How does a small helical protein grip a surface where greasy and charged groups sit side by side? Our site on the Friend leukemia integration 1 transcription factor-like protein mixes aromatic rings and valines with glutamates, so a binder must bury the oily parts without stranding a charge. Every structure and binding effect here comes from computation rather than experiment.

The target: MTYNSYMDEKNGPPPPNMTTNERRVIVPADPTLWTQEHVRQWLEWAIKEYGLMEIDTSFFQNMDGKELCKMNKDDFLRGTSLYNTEVLLSHLSYLRESK

Our starting minibinder: MSEEERRRRIRRRLRRRARRVLRRIMEEEGIELEDEDVEEVIERAVPLLEFMRERIPNLSERIVRGAVRFPLRQVRR

Predicted structure:
Amino acid sequence: MTYNSYMDEKNGPPPPNMTTNERRVIVPADPTLWTQEHVRQWLEWAIKEYGLMEIDTSFFQNMDGKELCKMNKDDFLRGTSLYNTEVLLSHLSYLRESK
Amino acid sequence: MSEEERRRRIRRRLRRRARRVLRRIMEEEGIELEDEDVEEVIERAVPLLEFMRERIPNLSERIVRGAVRFPLRQVRR
Repeated sequence: MTYNSYMDEKNGPPPPNMTTNERRVIVPADPTLWTQEHVRQWLEWAIKEYGLMEIDTSFFQNMDGKELCKMNKDDFLRGTSLYNTEVLLSHLSYLRESK
Repeated sequence: MSEEERRRRIRRRLRRRARRVLRRIMEEEGIELEDEDVEEVIERAVPLLEFMRERIPNLSERIVRGAVRFPLRQVRR
């Protein structure tokens, strides 16, 4: 999972001007195509960037994008709070509509 | 006023807020973007913020920053 498409070469050292240690999240534009690892990476990014508290990440652990996008609000509420659900669903809705 | 006019006004306000937040992020992190890339980030962030605003009564600064940072990492590629 440390490999990403940004790097010039998969075995080269990091570019010197990219030493910020910023974790990049690169996922397909269509969330229904996300692998389990894409879902995990996106969720971790969202938790950090939106400041989402008390999410049971194990609830989402084996879920790919197809399964994630089938979930309704009640399904999300089994793994997290109403506020977190609204944030996550809003982001997913945006991704599915904006292409 | 009509619902369409209300939505346009909200979108203009969200655009201004996204621009302010993006400039702050760029200053804090030492990021330089061409004007075209700045506008692209904002144009991608605004629809996300619109979806958020429809479901969340008040958008915190943290939400706005996340909504801006998501497209920002795509433009910085």

Edits are always to the binder, which meets the target mainly through its second and third helices.

## Variant 1

We begin with I63->Q and R77->E. I63 rests against target Y50 and V87, while R77 has no lasting partner. Predicted binding is sharply reduced, and no reliable complex emerges. A polar amide probably suits that greasy patch poorly, though the terminal edit may contribute.

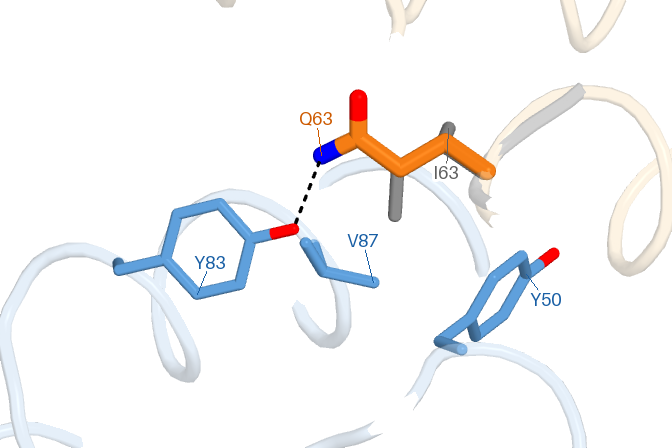
I63->Q beside target Y50, Y83 and V87, with the old side chain gray, the new one orange and target residues blue. Dashes in these pictures mark polar contacts in a single prediction; the text counts only contacts that most of the models share.

## Variant 2

Next come F51->A and R76->L. F51 lies across target S90, S93, Y94 and E97, with a backbone hydrogen bond to S90, and R76 forms a salt bridge with target E22. Predicted affinity rises, making this the running best. A51 only grazes S90, L76 has no steady contact, and binder R55 gains a salt bridge to target E86. Losing the ring may let the helix settle more comfortably, but neither edit is tested alone.

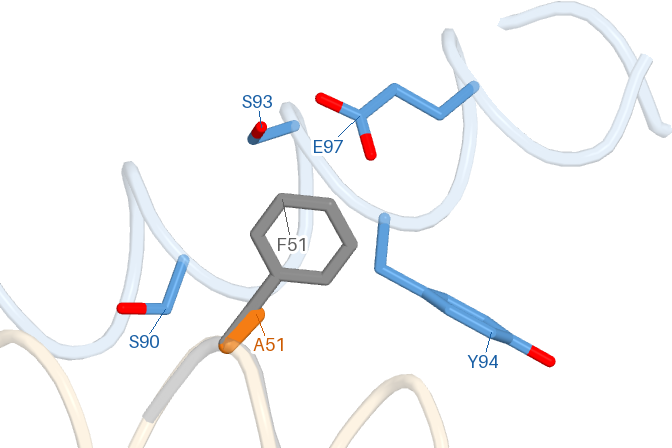
F51->A with target S90, S93, Y94 and E97.

## Variant 3

Now we try F70->A, R73->F and R77->S. F70 packs against target W45, H91 and L95, R73 brushes V25, and R77 is free. The result is a large predicted loss. The binder shifts, A70 keeps only W45, and neither F73 nor S77 finds a partner. Alanine likely cannot fill the space the ring occupied.

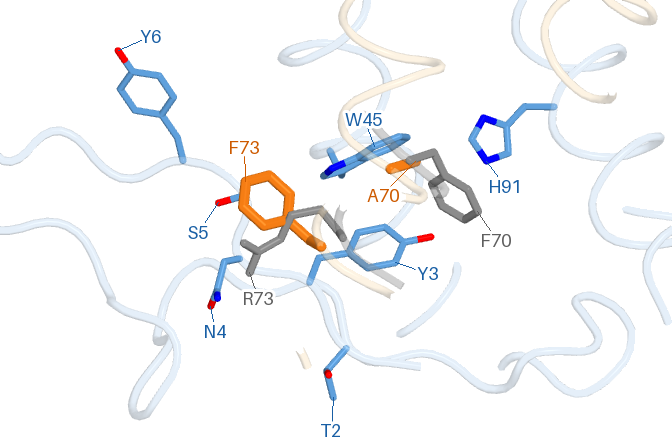
F70->A and R73->F with target W45, H91 and residues T2 to Y6.

## Variant 4

Here the edits are I56->V, I63->Q and A67->V. On the target, I56 touches E86 and V87, I63 touches Y50 and V87, and A67 skims Y50. Predicted affinity falls steeply, with no dependable docking. Both variants carrying Q63 behave this way, which casts suspicion on it without isolating it.

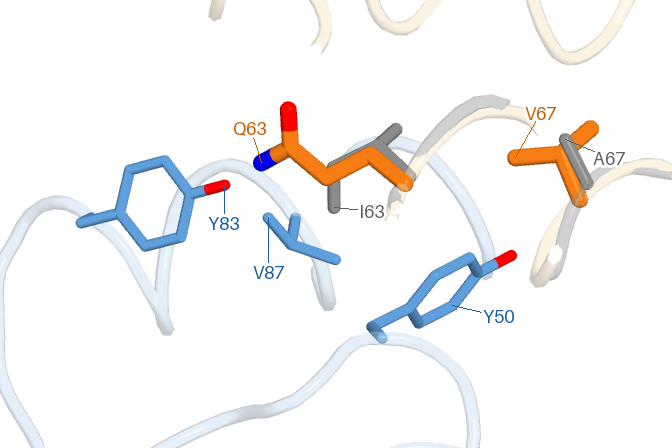
I63->Q and A67->V laid onto the earlier pose, with target Y50, Y83 and V87.

## Variant 5

Consider I56->A with R62->D. I56 covers target E86 and V87, while R62 hydrogen-bonds to the backbone of target K48 and E49 and leans on Y50 and G51. The pair is predicted to destabilize the complex severely, and the model finds no convincing placement. Aspartate cannot donate arginine's hydrogen bonds and may be repelled by E49, while alanine offers V87 less cover.

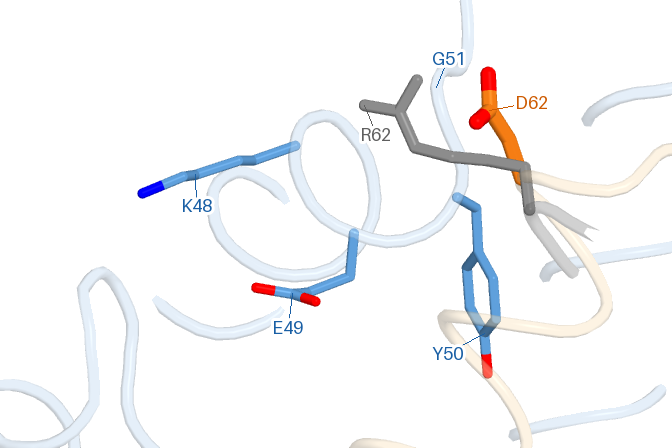
R62->D with target K48, E49, Y50 and G51.

## Variant 6

We turn to E54->R and R69->K. E54 has no regular contact, and R69 packs against target E49 and forms a salt bridge with it. Predicted binding is improved, and both edits enter the running best. R54 now pairs with target E97, while K69 preserves the bridge to E49. Swapping an acid for a base near a glutamate is the likelier source of the gain.

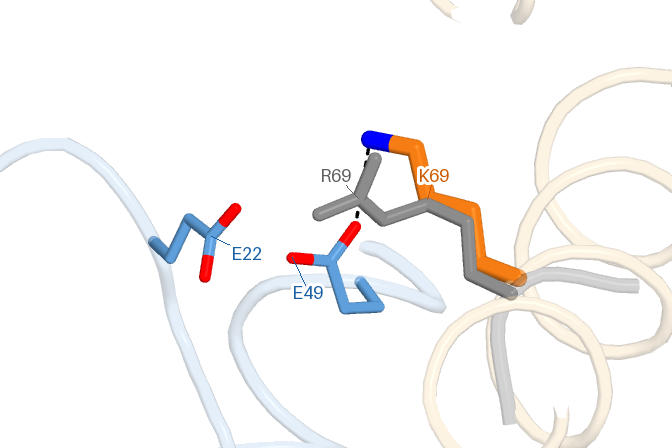
R69->K with target E22 and E49.

## Variant 7

This variant carries R54->L and F70->E. R54 holds the bridge to target E97, and F70 sits against W45, H91 and L95. We see a heavy predicted loss and no trustworthy pose. Leucine cannot form the ion pair, and burying glutamate among hydrophobic side chains is probably costly.

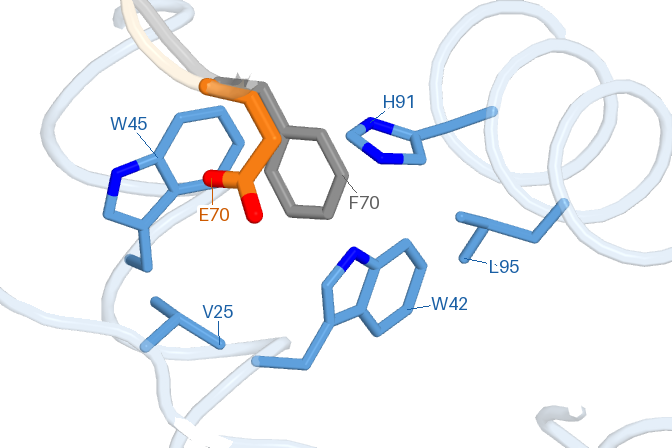
F70->E laid onto the earlier pose, with target V25, W42, W45, H91 and L95.

## Variant 8

Next are L48->F and I56->A. L48 nestles against target H91 and Y94, and I56 against E86 and V87. Predicted affinity falls a long way, leaving the binder without a settled position. A rigid ring may crowd position 48, or alanine may leave a gap at 56, as it may have in variant 5.

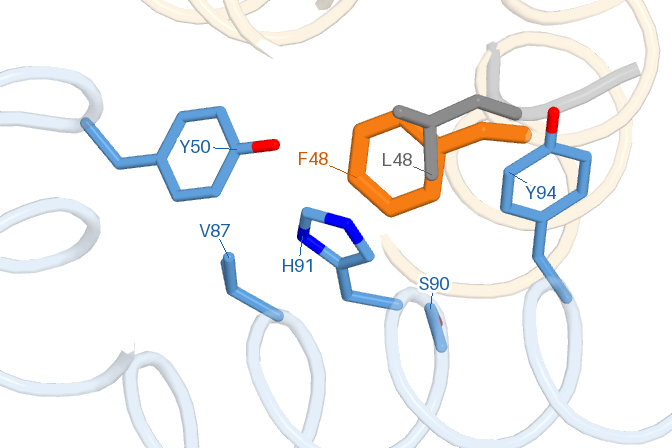
L48->F with target Y50, V87, S90, H91 and Y94.

## Variant 9

Take L48->M and R62->S. L48 contacts target H91 and Y94, while R62 bonds to the K48 and E49 backbone and packs with Y50 and G51. Predicted binding is greatly reduced. M48 keeps leucine's partners, but S62 hardly reaches E49 and Y50, and binder M52 loses target V87. Serine seems too short to stand in for arginine.

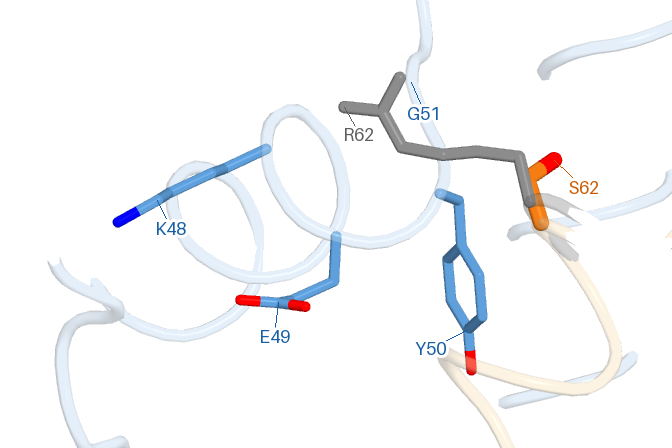
R62->S with target K48, E49, Y50 and G51.

## Variant 10

Now come I56->F, G66->A and R77->Q. On the target, I56 meets E86 and V87, G66 lies just within reach of W45, E49 and Y50, and R77 grazes R24. Predicted binding is essentially unchanged, so the running best stands. F56 adds target Y83, A66 packs on E49 and Y50, and Q77 still grazes R24. Binder F70 gains target Y94, but R55, R62 and I63 lose target S90, G51 and V87 respectively, so the changes may cancel.

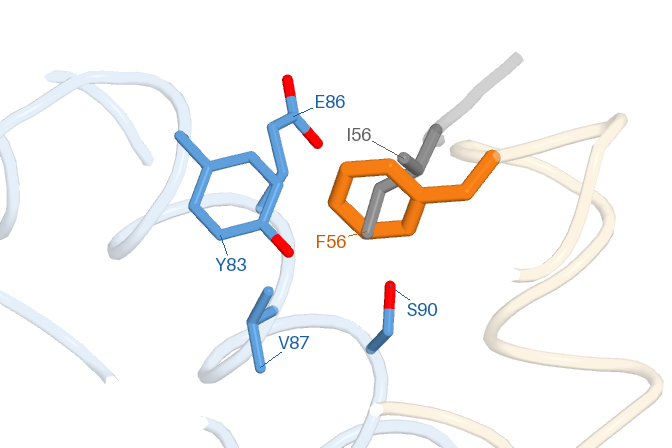
I56->F with target Y83, E86, V87 and S90.

## Variant 11

We combine L48->M, R62->D and G66->Q. L48 adjoins target H91 and Y94, R62 engages the stretch from K48 to G51, and G66 skims W45, E49 and Y50. These edits are predicted to destabilize the complex strongly, and no credible arrangement appears. The missing arginine is again a plausible cause, although M48 also recurs and Q66 adds bulk.

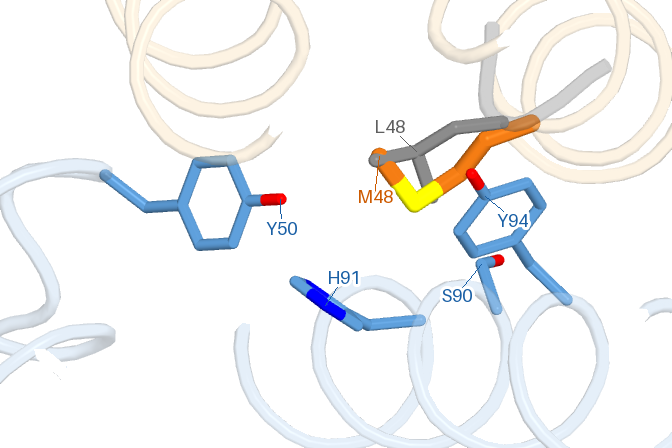
L48->M laid onto the earlier pose, with target Y50, S90, H91 and Y94.

## Variant 12

Here we have G66->Y, R73->E and R77->D. G66 sits lightly by target W45, E49 and Y50, while R73 and R77 brush R23 and R24 respectively. Predicted affinity falls sharply. Yet Y66 packs against target W45, Y50, L52, V87 and H91, hydrogen-bonding to the histidine; E73 reaches R24, V25 and W45; and D77 meets I26. Meanwhile, binder R54 loses target E97, R62 loses its bond to K48, and M52 leaves Y50. The tyrosine may wedge the interface out of alignment, though the contacts alone do not explain so large a drop.

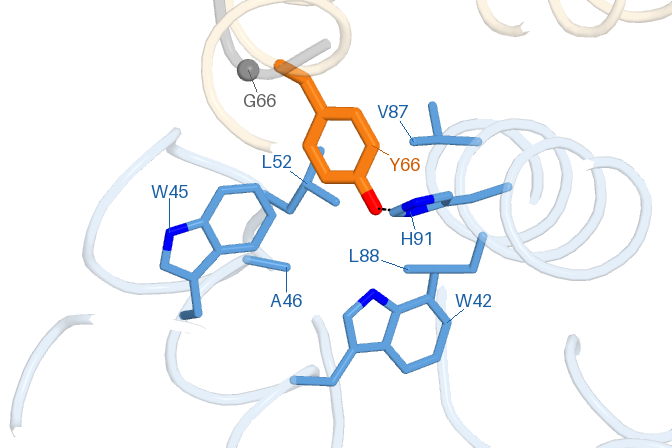
G66->Y with nearby target residues, including W42, W45, L52, V87 and H91.

## Variant 13

The edits are R44->E, P47->D and R77->Q. R44 makes a backbone hydrogen bond to target Y94, P47 packs on the same ring, and R77 grazes R24. This brings a predicted gain, and all three join the running best. E44 hydrogen-bonds to Y94, D47 packs against it, and binder A51 and F70 now touch it too. Q77 reaches target I26. Removing a proline may relax the helix around Y94, but no edit can claim the credit alone.

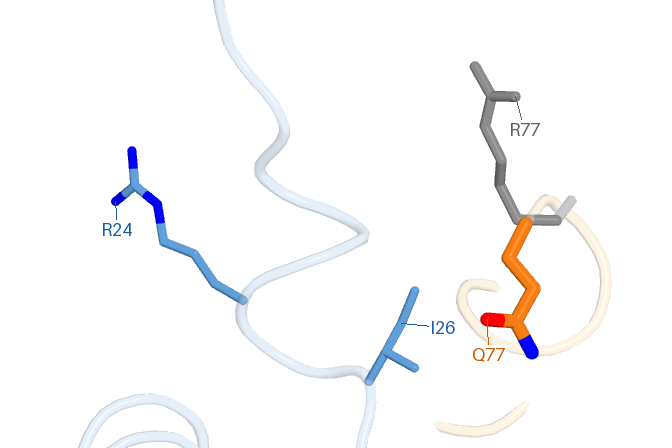
R77->Q with target R24 and I26.

## Variant 14

Next we try I56->M and R73->M. I56 lies on target E86 and V87, and R73 now has no steady partner. Predicted affinity holds level, and we keep the running best. M56 adds target Y83, and M73 meets M18, R24, V25 and W45. Binder K69 and L72 also reach M18, while Q77 loses I26. Methionine appears tolerated at both positions, but the extra packing brings no evident benefit.

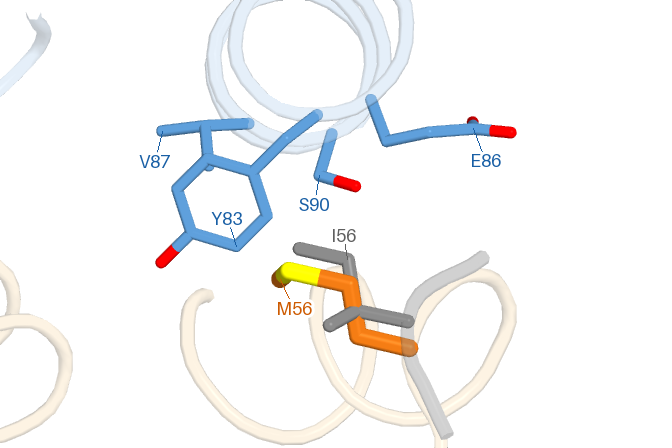
I56->M with target Y83, E86, V87 and S90.

## Variant 15

Consider A51->V and I56->N. A51 touches target Y94 and hydrogen-bonds to S90 through its backbone, while I56 covers E86 and V87. Predicted binding is reduced. V51 packs on S90 and Y94 without that bond, and N56 only skims Y83, E86 and V87. Binder M52 and R55 lose target V87 and S90 respectively. Asparagine is probably too polar here, and branched valine may disturb the helix's fit.

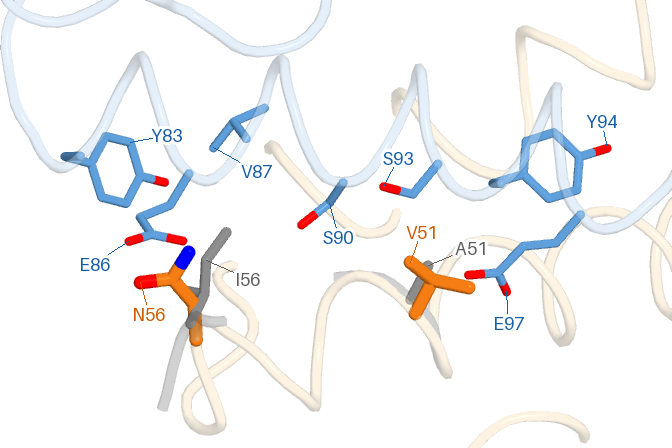
A51->V and I56->N with target Y83, E86, V87, S90, S93, Y94 and E97.

## Variant 16

This variant pairs K69->Q with F70->S. K69 bridges to target E49, and F70 is surrounded by V25, W45, H91, Y94 and L95. The outcome is a large predicted loss. The binder docks differently, with Q69 unpartnered and S70 brushing target G51 and M53. Giving up both charge and ring likely unmoors the third helix.

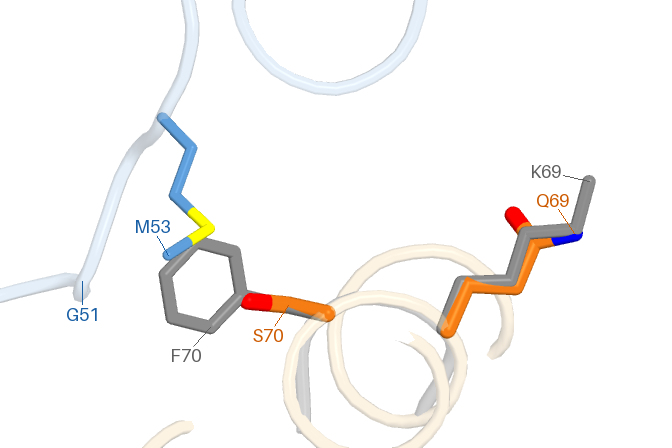
F70->S and K69->Q, with the old binder laid onto the new pose near target G51 and M53.

## What this target wants

Our best design is variant 13, carrying R44->E, P47->D, F51->A, E54->R, R69->K, R76->L and R77->Q. Its modelled interface is confident, and its predicted binding is much improved over the start.

Its sequence: MSEEERRRRIRRRLRRRARRVLRRIMEEEGIELEDEDVEEVIEEAVDLLEAMRRRIPNLSERIVRGAVKFPLRQVLQ

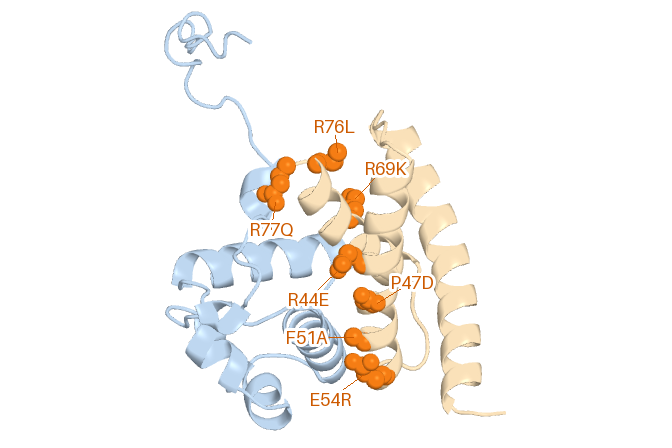
The final complex, with the target pale blue, the binder pale orange and side chains that differ from the start as orange spheres.

Because the edits came in groups, our lessons are inferences. The predictions favor a hydrophobic center: binder F70 against target W45, H91 and L95, L48 against H91 and Y94, and M52 and I63 against Y50 and V87. Position 56 seems to need a sizeable nonpolar side chain, whether isoleucine, methionine or phenylalanine. Small residues appear to suit 51 and 66, and acids at 44 and 47 sit well beside target Y94.

Around that center, the predictions favor positive charge: binder R54, R55 and K69 facing target E97, E86 and E49, with R62 bonding to the backbone of target K48 and E49. They argue against polar replacements at 56, 63 and 70, against shortening 62 or 70, and against adding bulk merely to make more contacts.